Side-chain swaps in a minibinder against a DUF427 protein

The starting design is a 63-residue minibinder that rests two helices and both of its end loops against a DUF427 domain-containing protein. All structures and binding effects described here are computed, and none has been measured.

Target sequence: MATAQWNGKIIASSDDTVVVEGNHYFPLDSVDPAVLTTTEHTSFCPWKGTANYYSLQVNGAENANAAWYYAEPKEAAAQIKGRVAFWKGVEITP

Starting binder sequence: NADPDETPREKRLREGHNRIAAILLEEMERRVARLRAQGDERGARRALRRFVRAMTALPYATP

The predicted pose of the binder on its target:
């Protein structure tokens, strides 16, 4: 059971995460939808593809672009398609 | 670039990671293509998994 926590709230919890490059990728349906806002930020990884981002809204605070996902990952990263990973101070408990 | 607030140190780490990733990715893609040309889909999937393990062993992870 892995959990993600930020600003005093558990924002995701799942026993079905995938770990790639030390990052826990949560099923989207395990993430509290009330905390996510879409952004226009993207980045490119040569072997994973184009990442899209969410900002987090928790307890009146915002963590900009603190979550990412791959909507259409390259083949080597197929297992993380649509899953959400976190950085920028989000605490992961394995 | 994943982090708009990236420091110069973080940029150096990302660029080094990306250089290694490009080499490993090209080698993996060639191996997968060869195995698939031989009809060895299970071998191709193993090569993909081995590549992901190699990327996970690198000292700097990116989104």
């Amino acid at each position: 059971m892995a959990t993600a926590q930020w600003n005093g709230k558990i924002i995701a919890s799942s026993d079905d995460t995938v770990v790639v490059e030390g990052n826990h990728y949560f099923p989207l349906d395990s993430v509290d939808p009330a905390v996510l806002t879409t952004t226009e930020h993207t980045s490119f990884c040569p072997w994973k593809g184009t990442a899209n981002y969410y900002s987090l809204q928790v307890n009146g605070a915002e963590n900009a672009n603190a979550a990412w996902y791959y909507a259409e990952p390259k083949e080597a990263a197929a297992q993380i398609k649509g899953r959400v990973a976190f950085w920028k101070g989000v605490e992961i408990t394995p | 670039n994943a982090d708009p607030d990236e420091t110069p140190r973080e940029k150096r780490l990302r660029e080094g990671h990306n250089r290694i990733a490009a080499i490993l990715l090209e080698e993996m893609e060639r191996r997968v293509a060869r195995l698939r040309a031989q009809g060895d889909e299970r071998g191709a999937r193993r090569a993909l998994r081995r590549f992901v393990r190699a990327m996970t062993a690198l000292p700097y992870a990116t989104p």

Target residues are always labelled as such; all others are the binder's. L25 on the first helix and F51, V52 and M55 on the second gather around target W47. L48 lies against target E75 and A76, R36 forms a salt bridge with target E75, and T56 hydrogen-bonds to the backbone of target E21. At the chain ends, D3 and P63 both lean on target W87, and D3 pairs with target K88. This design is the first running best.

The first variant carries A61Y and P63M in the C-terminal loop, and its predicted grip on the target is looser than before. P63 rests on target W68 and W87 and makes backbone hydrogen bonds to target K48 and Y70, whereas methionine only grazes the surface. Y61 finds no stable partner, and the D3 salt bridge disappears. Losing the compact proline is a plausible cause, though the swaps are not separated.

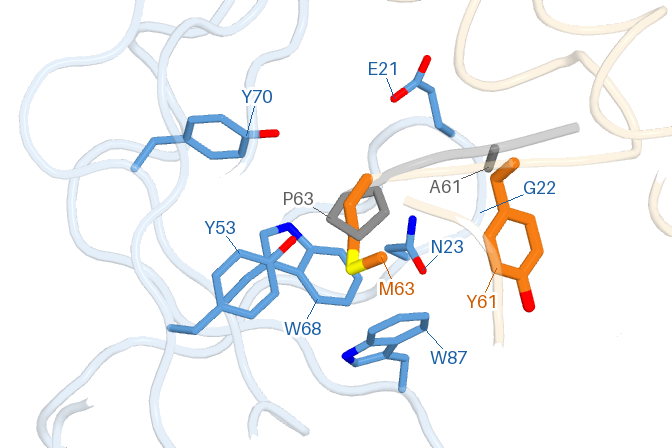
P63M and A61Y near target E21, W68, Y70 and W87, with old side chains gray, new ones orange and target residues blue. In every panel, a dashed line is a polar contact in that particular model; a bond that most other predictions lack is treated as absent in the text.

In comparison to the running best, the binder carrying A2E and M28I shows a loss of predicted affinity. The backbone hydrogen bond from position 2 to target H41 fades to a glancing touch, and position 28, on the first helix, loses its faint contact with target A76. L25 also leaves target P46 and M55 leaves target E21, suggesting a wider change in fit.

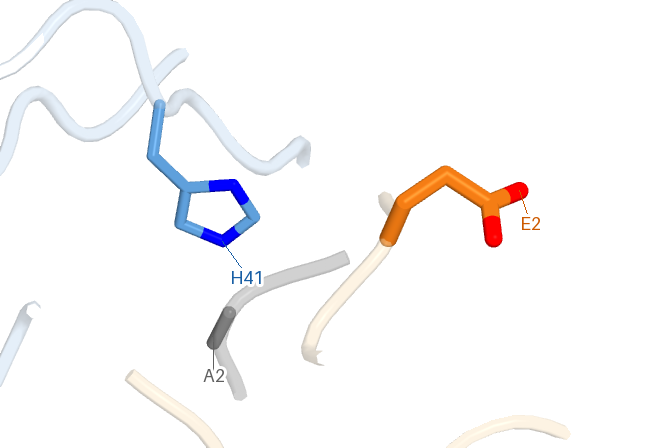
A2E beside target H41, with the old binder overlaid on the new pose.

Computed affinity after D3Q and F51W stands far below that of the running best. Glutamine removes the charge that pairs with target K88, and tryptophan puts a larger ring where F51 fits against target W47 and A76. Crowding is possible, but this design cannot be placed reliably on the target, so its contacts offer no explanation.

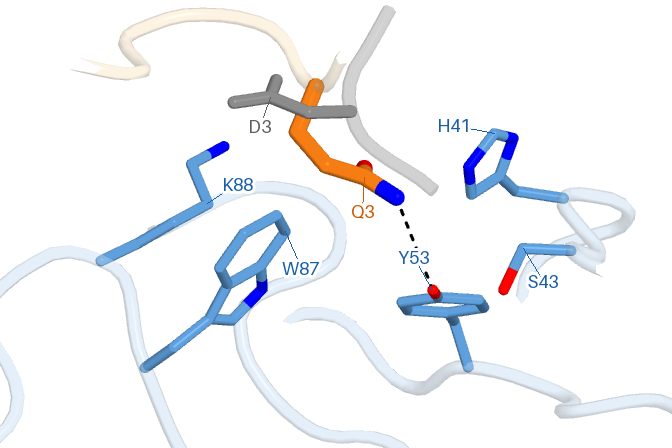
D3Q with target H41, S43, Y53, W87 and K88.

Next, D3Q with A61V versus the running best: the variant is predicted to bind more weakly. Q3 still lies on target W87 but loses the salt bridge, while V61 settles against target E21 and M55 leaves it. The drop is milder than in the previous design, which shares D3Q, hinting that F51W is costly.

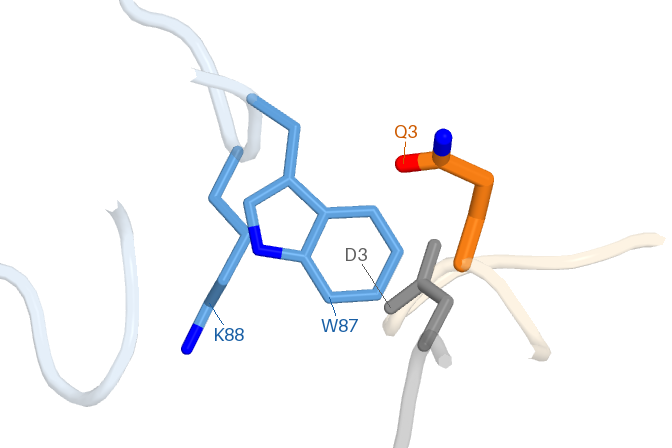
D3Q near target W87 and K88, with the old binder overlaid on the new pose.

Together, L25H and A61R make predicted binding stronger. H25 keeps leucine's contact with target W47 and gives up target P46, which N18 and A22 now cover. R61 hydrogen-bonds to the backbone of target G22, where alanine only skims the neighboring residues. A polar aromatic ring may suit the tryptophan, but either swap could be responsible. Both are carried forward into the new running best.

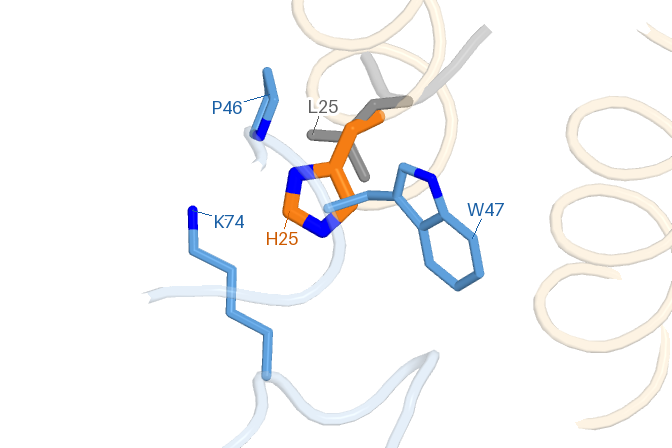
L25H with target P46, W47 and K74.

With N1Q and H25W, the modelled grip is much looser than before. Q1 trades a backbone hydrogen bond to target H41 for contact with target S43. W25 reaches beyond target W47 to target P46 and A76, but F51 loses target A76, N18 loses target P46, and E41 approaches the like-charged target E75. The bulky ring may win its contacts at its neighbors' expense.

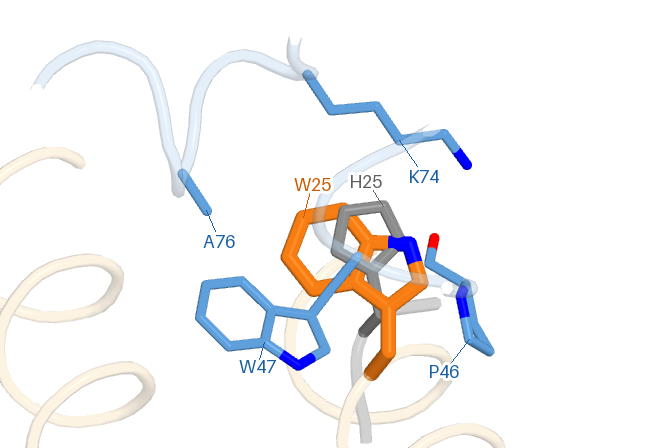
H25W with target P46, W47, K74 and A76.

Compared with the running best, the binder carrying N18H and A21Q on the first helix shows a gain in predicted affinity. H18 sits on target P46, as asparagine does. Q21 spans a gap that alanine scarcely bridges, lying against target P46 and W47 and hydrogen-bonding to target E21. That is the more visible change, although the gain belongs to the pair. Both swaps are kept.

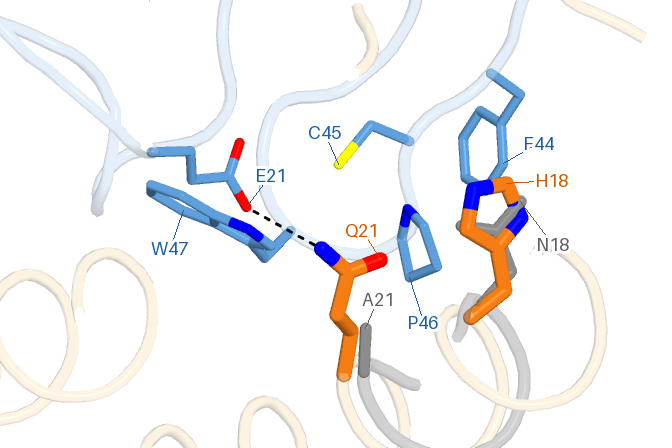
A21Q and N18H with target E21, F44, P46 and W47.

Expected affinity after H18E stands about level with that of the running best. Glutamate lies on target P46 just as histidine does, while P63 loses touch with target Y53. This contact with the target's proline apparently needs no ring. The running best keeps H18.

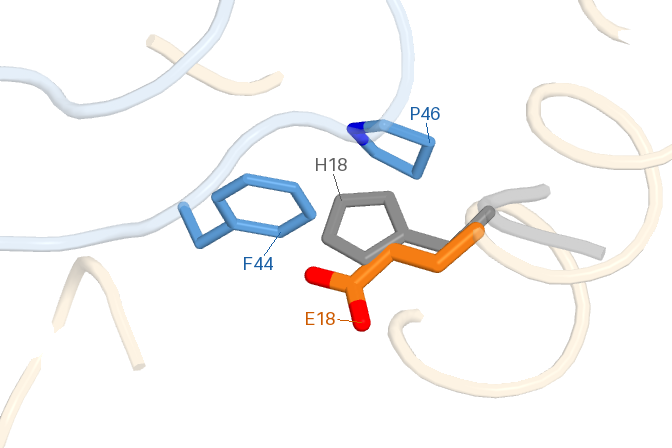
H18E beside target F44 and P46.

Now T62Y versus the running best: the variant is computed to bind more weakly. Threonine only brushes target E21, N23 and K48, and tyrosine adds equally faint contacts with target W68 and W87. Meanwhile Y60 moves onto target E21, and T56 loses its hydrogen bond to that residue's backbone, which may be the real cost.

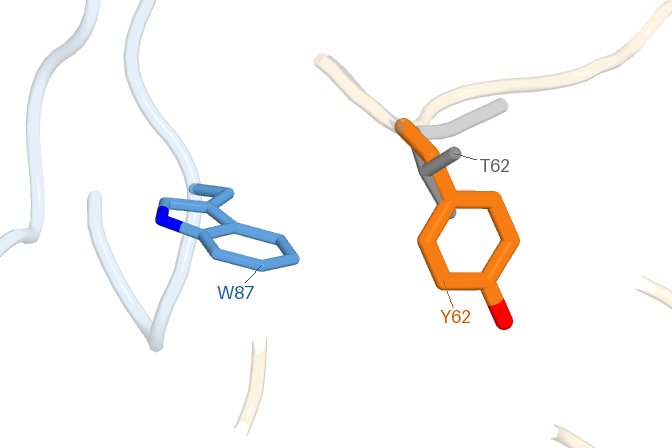
T62Y beside target W87.

A22M and T62L together make modelled binding weaker. M22 stays on target P46, L62 gains a firm contact with target W87, and R61 forms a backbone hydrogen bond with target E21. Yet Y60 again moves in and the T56 bond again breaks. Both larger residues tried at position 62 accompany this rearrangement, suggesting that bulk there disturbs the neighboring helix.

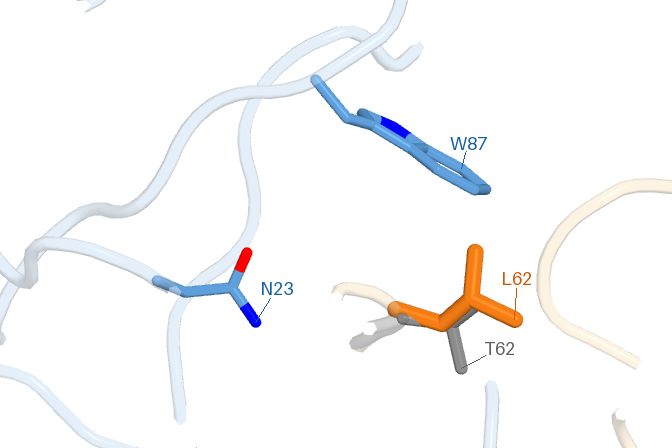
T62L with target N23 and W87.

The design with D3F and P4H in the N-terminal loop has a looser predicted grip than the running best. F3 touches target W6, K88 and G89, but gives up the salt bridge and the contact with target W87. H4 lacks proline's hold on target H41, and A2 loses its hydrogen bond there. The new hydrophobic contacts seem a poor exchange for the loop's original anchors.

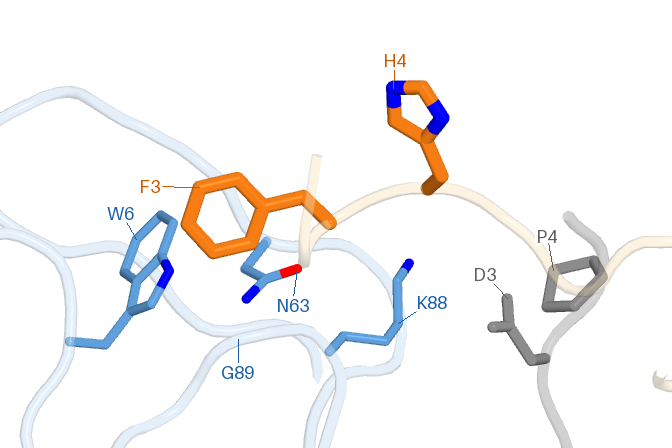
D3F and P4H near target W6, K88 and G89, with the old binder overlaid on the new pose.

Relative to the running best, the binder carrying Q21D shows a loss of computed affinity. An amide that hydrogen-bonds to target E21 becomes a negative charge beside that same acid. The shorter side chain keeps target W47 but no longer reaches target P46, and T56 loses its hydrogen bond. Charge repulsion is the likely explanation.

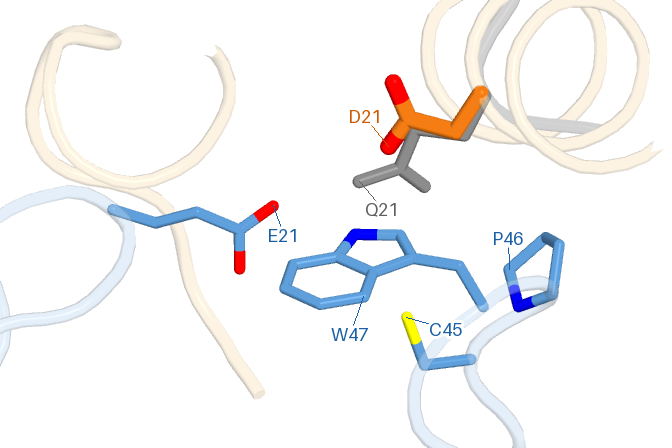
Q21D with target E21, C45, P46 and W47.

Predicted affinity after T56S stands above that of the running best. Serine preserves the hydrogen bond from the second helix to the backbone of target E21 but, lacking threonine's methyl group, no longer presses against that residue. No new contact explains the gain; perhaps the smaller side chain makes the bond with less strain. S56 joins the running best.

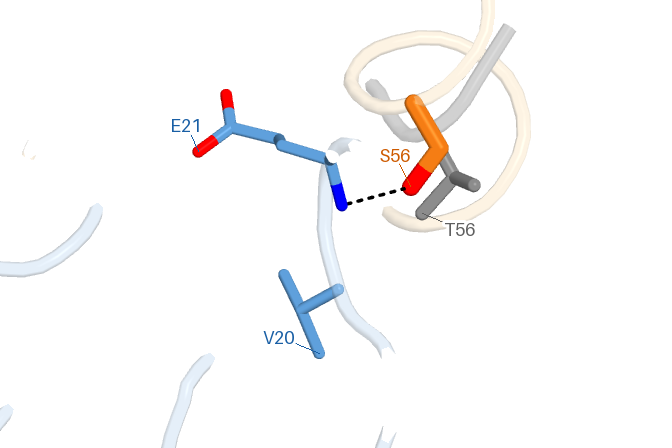
T56S beside target V20 and E21.

Next come Q21A and R61A versus the running best: the two designs are predicted to bind about the same. A21 retains target P46 but loses target W47 and the hydrogen bond to target E21. R61 by now only skims the target, whereas A61 rests on target E21, and T62 gains a backbone hydrogen bond to target K48. Either the effects offset each other or neither long side chain is essential. The running best is unchanged.

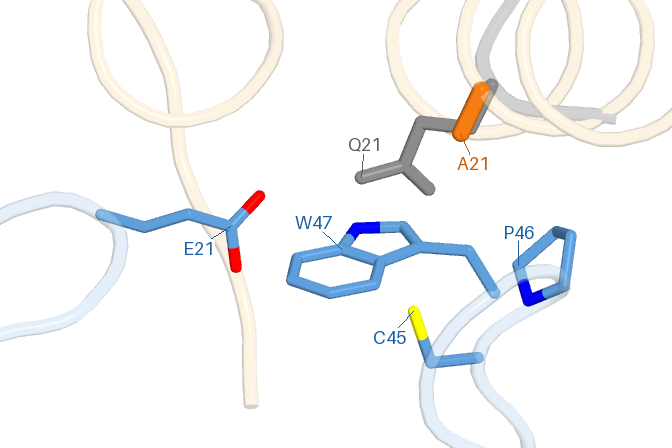
Q21A with target E21, C45, P46 and W47.

F51Y with R61S makes computed binding far weaker. Y51 still meets target W47 and A76, and S61 gains a hydrogen bond to target E21. However, V52 comes off target W47, and S56 bonds to target E21 through its backbone instead of its side chain. A hydroxyl may be unwelcome in this hydrophobic cluster, though S61 could also be disrupting S56.

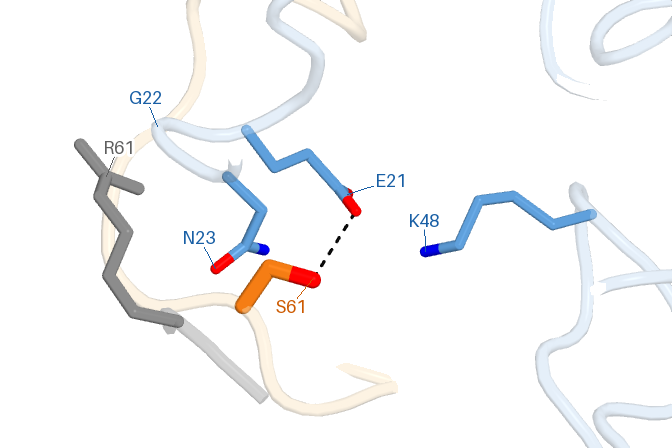
R61S with target E21, G22, N23 and K48.

With R36H and R61K, the predicted grip is not appreciably tighter or looser than before. H36 replaces the salt bridge to target E75 with a hydrogen bond, and K61, like arginine, hardly engages the target. It appears that target E75 can accept a polar partner without a full charge. Neither swap is kept.

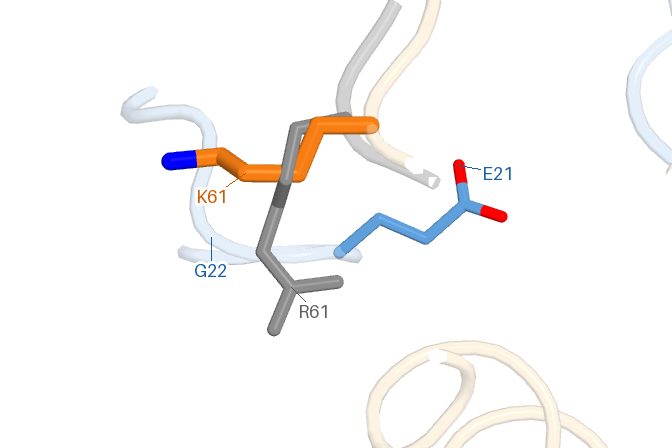
R61K beside target E21 and G22.

In comparison to the running best, the binder carrying N1W and L48R shows a loss of expected affinity. W1 lies on target S43 and forfeits the backbone hydrogen bond to target H41. R48 keeps leucine's contacts and adds a salt bridge to target E75, but E29 now sits near that acid and V52 leaves target A76. The new charge pair seems insufficient to cover these costs.

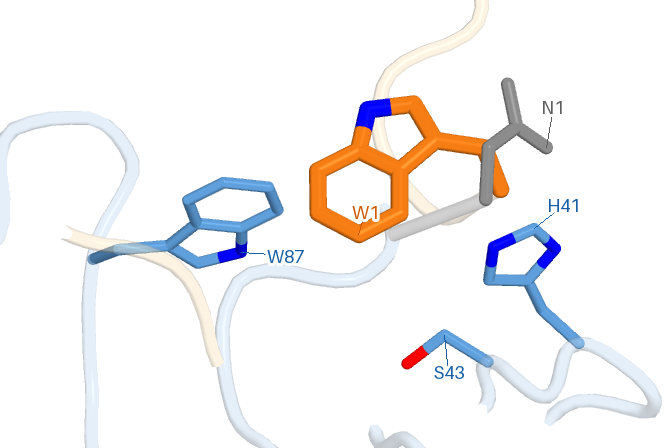
N1W with target H41, S43 and W87.

Modelled affinity after Q21A and H25L, both returns to starting residues, stands below that of the running best. L25 touches target P46 as well as W47, but A21 loses all of glutamine's contacts, H18 leaves target P46, and E41 nears the like-charged target E75. Since Q21A is tolerated alongside R61A, this suggests that histidine is preferable at position 25, without isolating it.

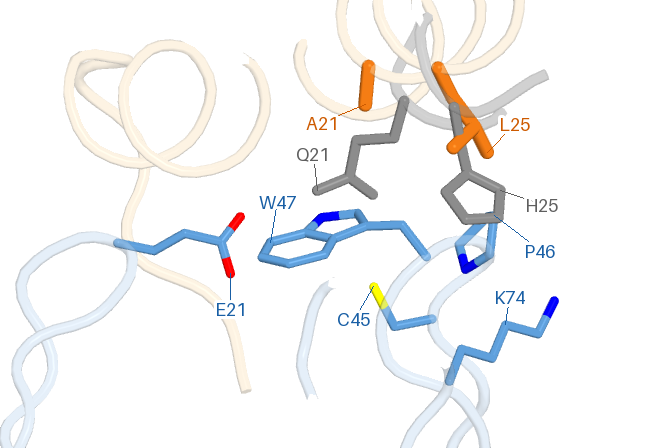
H25L and Q21A with target E21, P46, W47 and K74.

Now R36Y with S56N versus the running best: they are predicted to bind about equally. Y36 lies against target E75 and hydrogen-bonds to it in place of the salt bridge, while N56 maintains serine's bond to the backbone of target E21. Each polar role is still filled, which may explain the tie. Neither swap is kept.

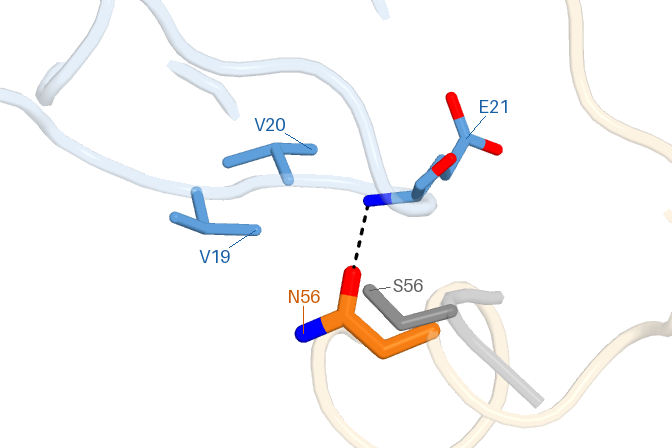
S56N with target V19, V20 and E21.

The best design overall is the one reached with T56S. It carries N18H, A21Q, L25H, T56S and A61R, has a confidently modelled interface, and is predicted to bind far more tightly than the start.

Final binder sequence: NADPDETPREKRLREGHHRIQAILHEEMERRVARLRAQGDERGARRALRRFVRAMSALPYRTP

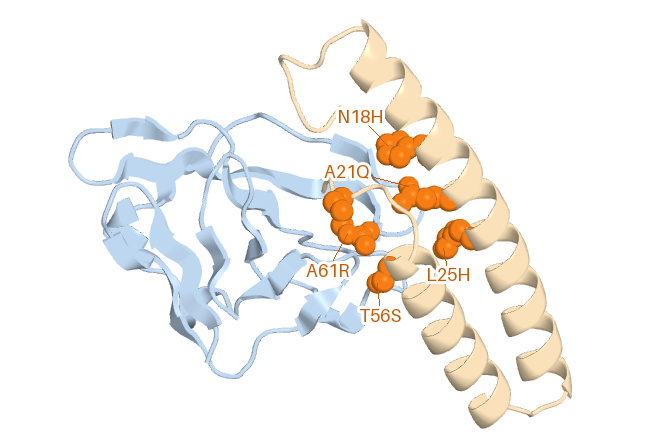
The whole final complex, with the target pale blue, the binder pale orange and side chains that differ from the start as orange spheres.

The predictions favor a close, uncrowded fit around target P46, W47 and A76. The second helix supplies hydrophobic L48, F51, V52 and M55, and the first adds moderately sized polar side chains: histidine at 25, glutamine at 21, and histidine or glutamate at 18. The largest predicted losses all involve tryptophan or tyrosine at 51, or tryptophan at 25, though always alongside another swap.

At the target's acidic residues, the predictions favor hydrogen-bond donors. Serine at 56 suits the backbone of target E21 better than threonine does, and asparagine appears tolerated. Arginine at 36 serves target E75, as do histidine and tyrosine in the pairs tried. At the chain ends, the favored designs keep backbone bonds to target H41, an acidic D3 against target K88, and P63 on target W68 and W87. The changes to avoid are those that unseat these ends, add bulk at 25, 51 or 62, or bring negative charge near target E21 or E75.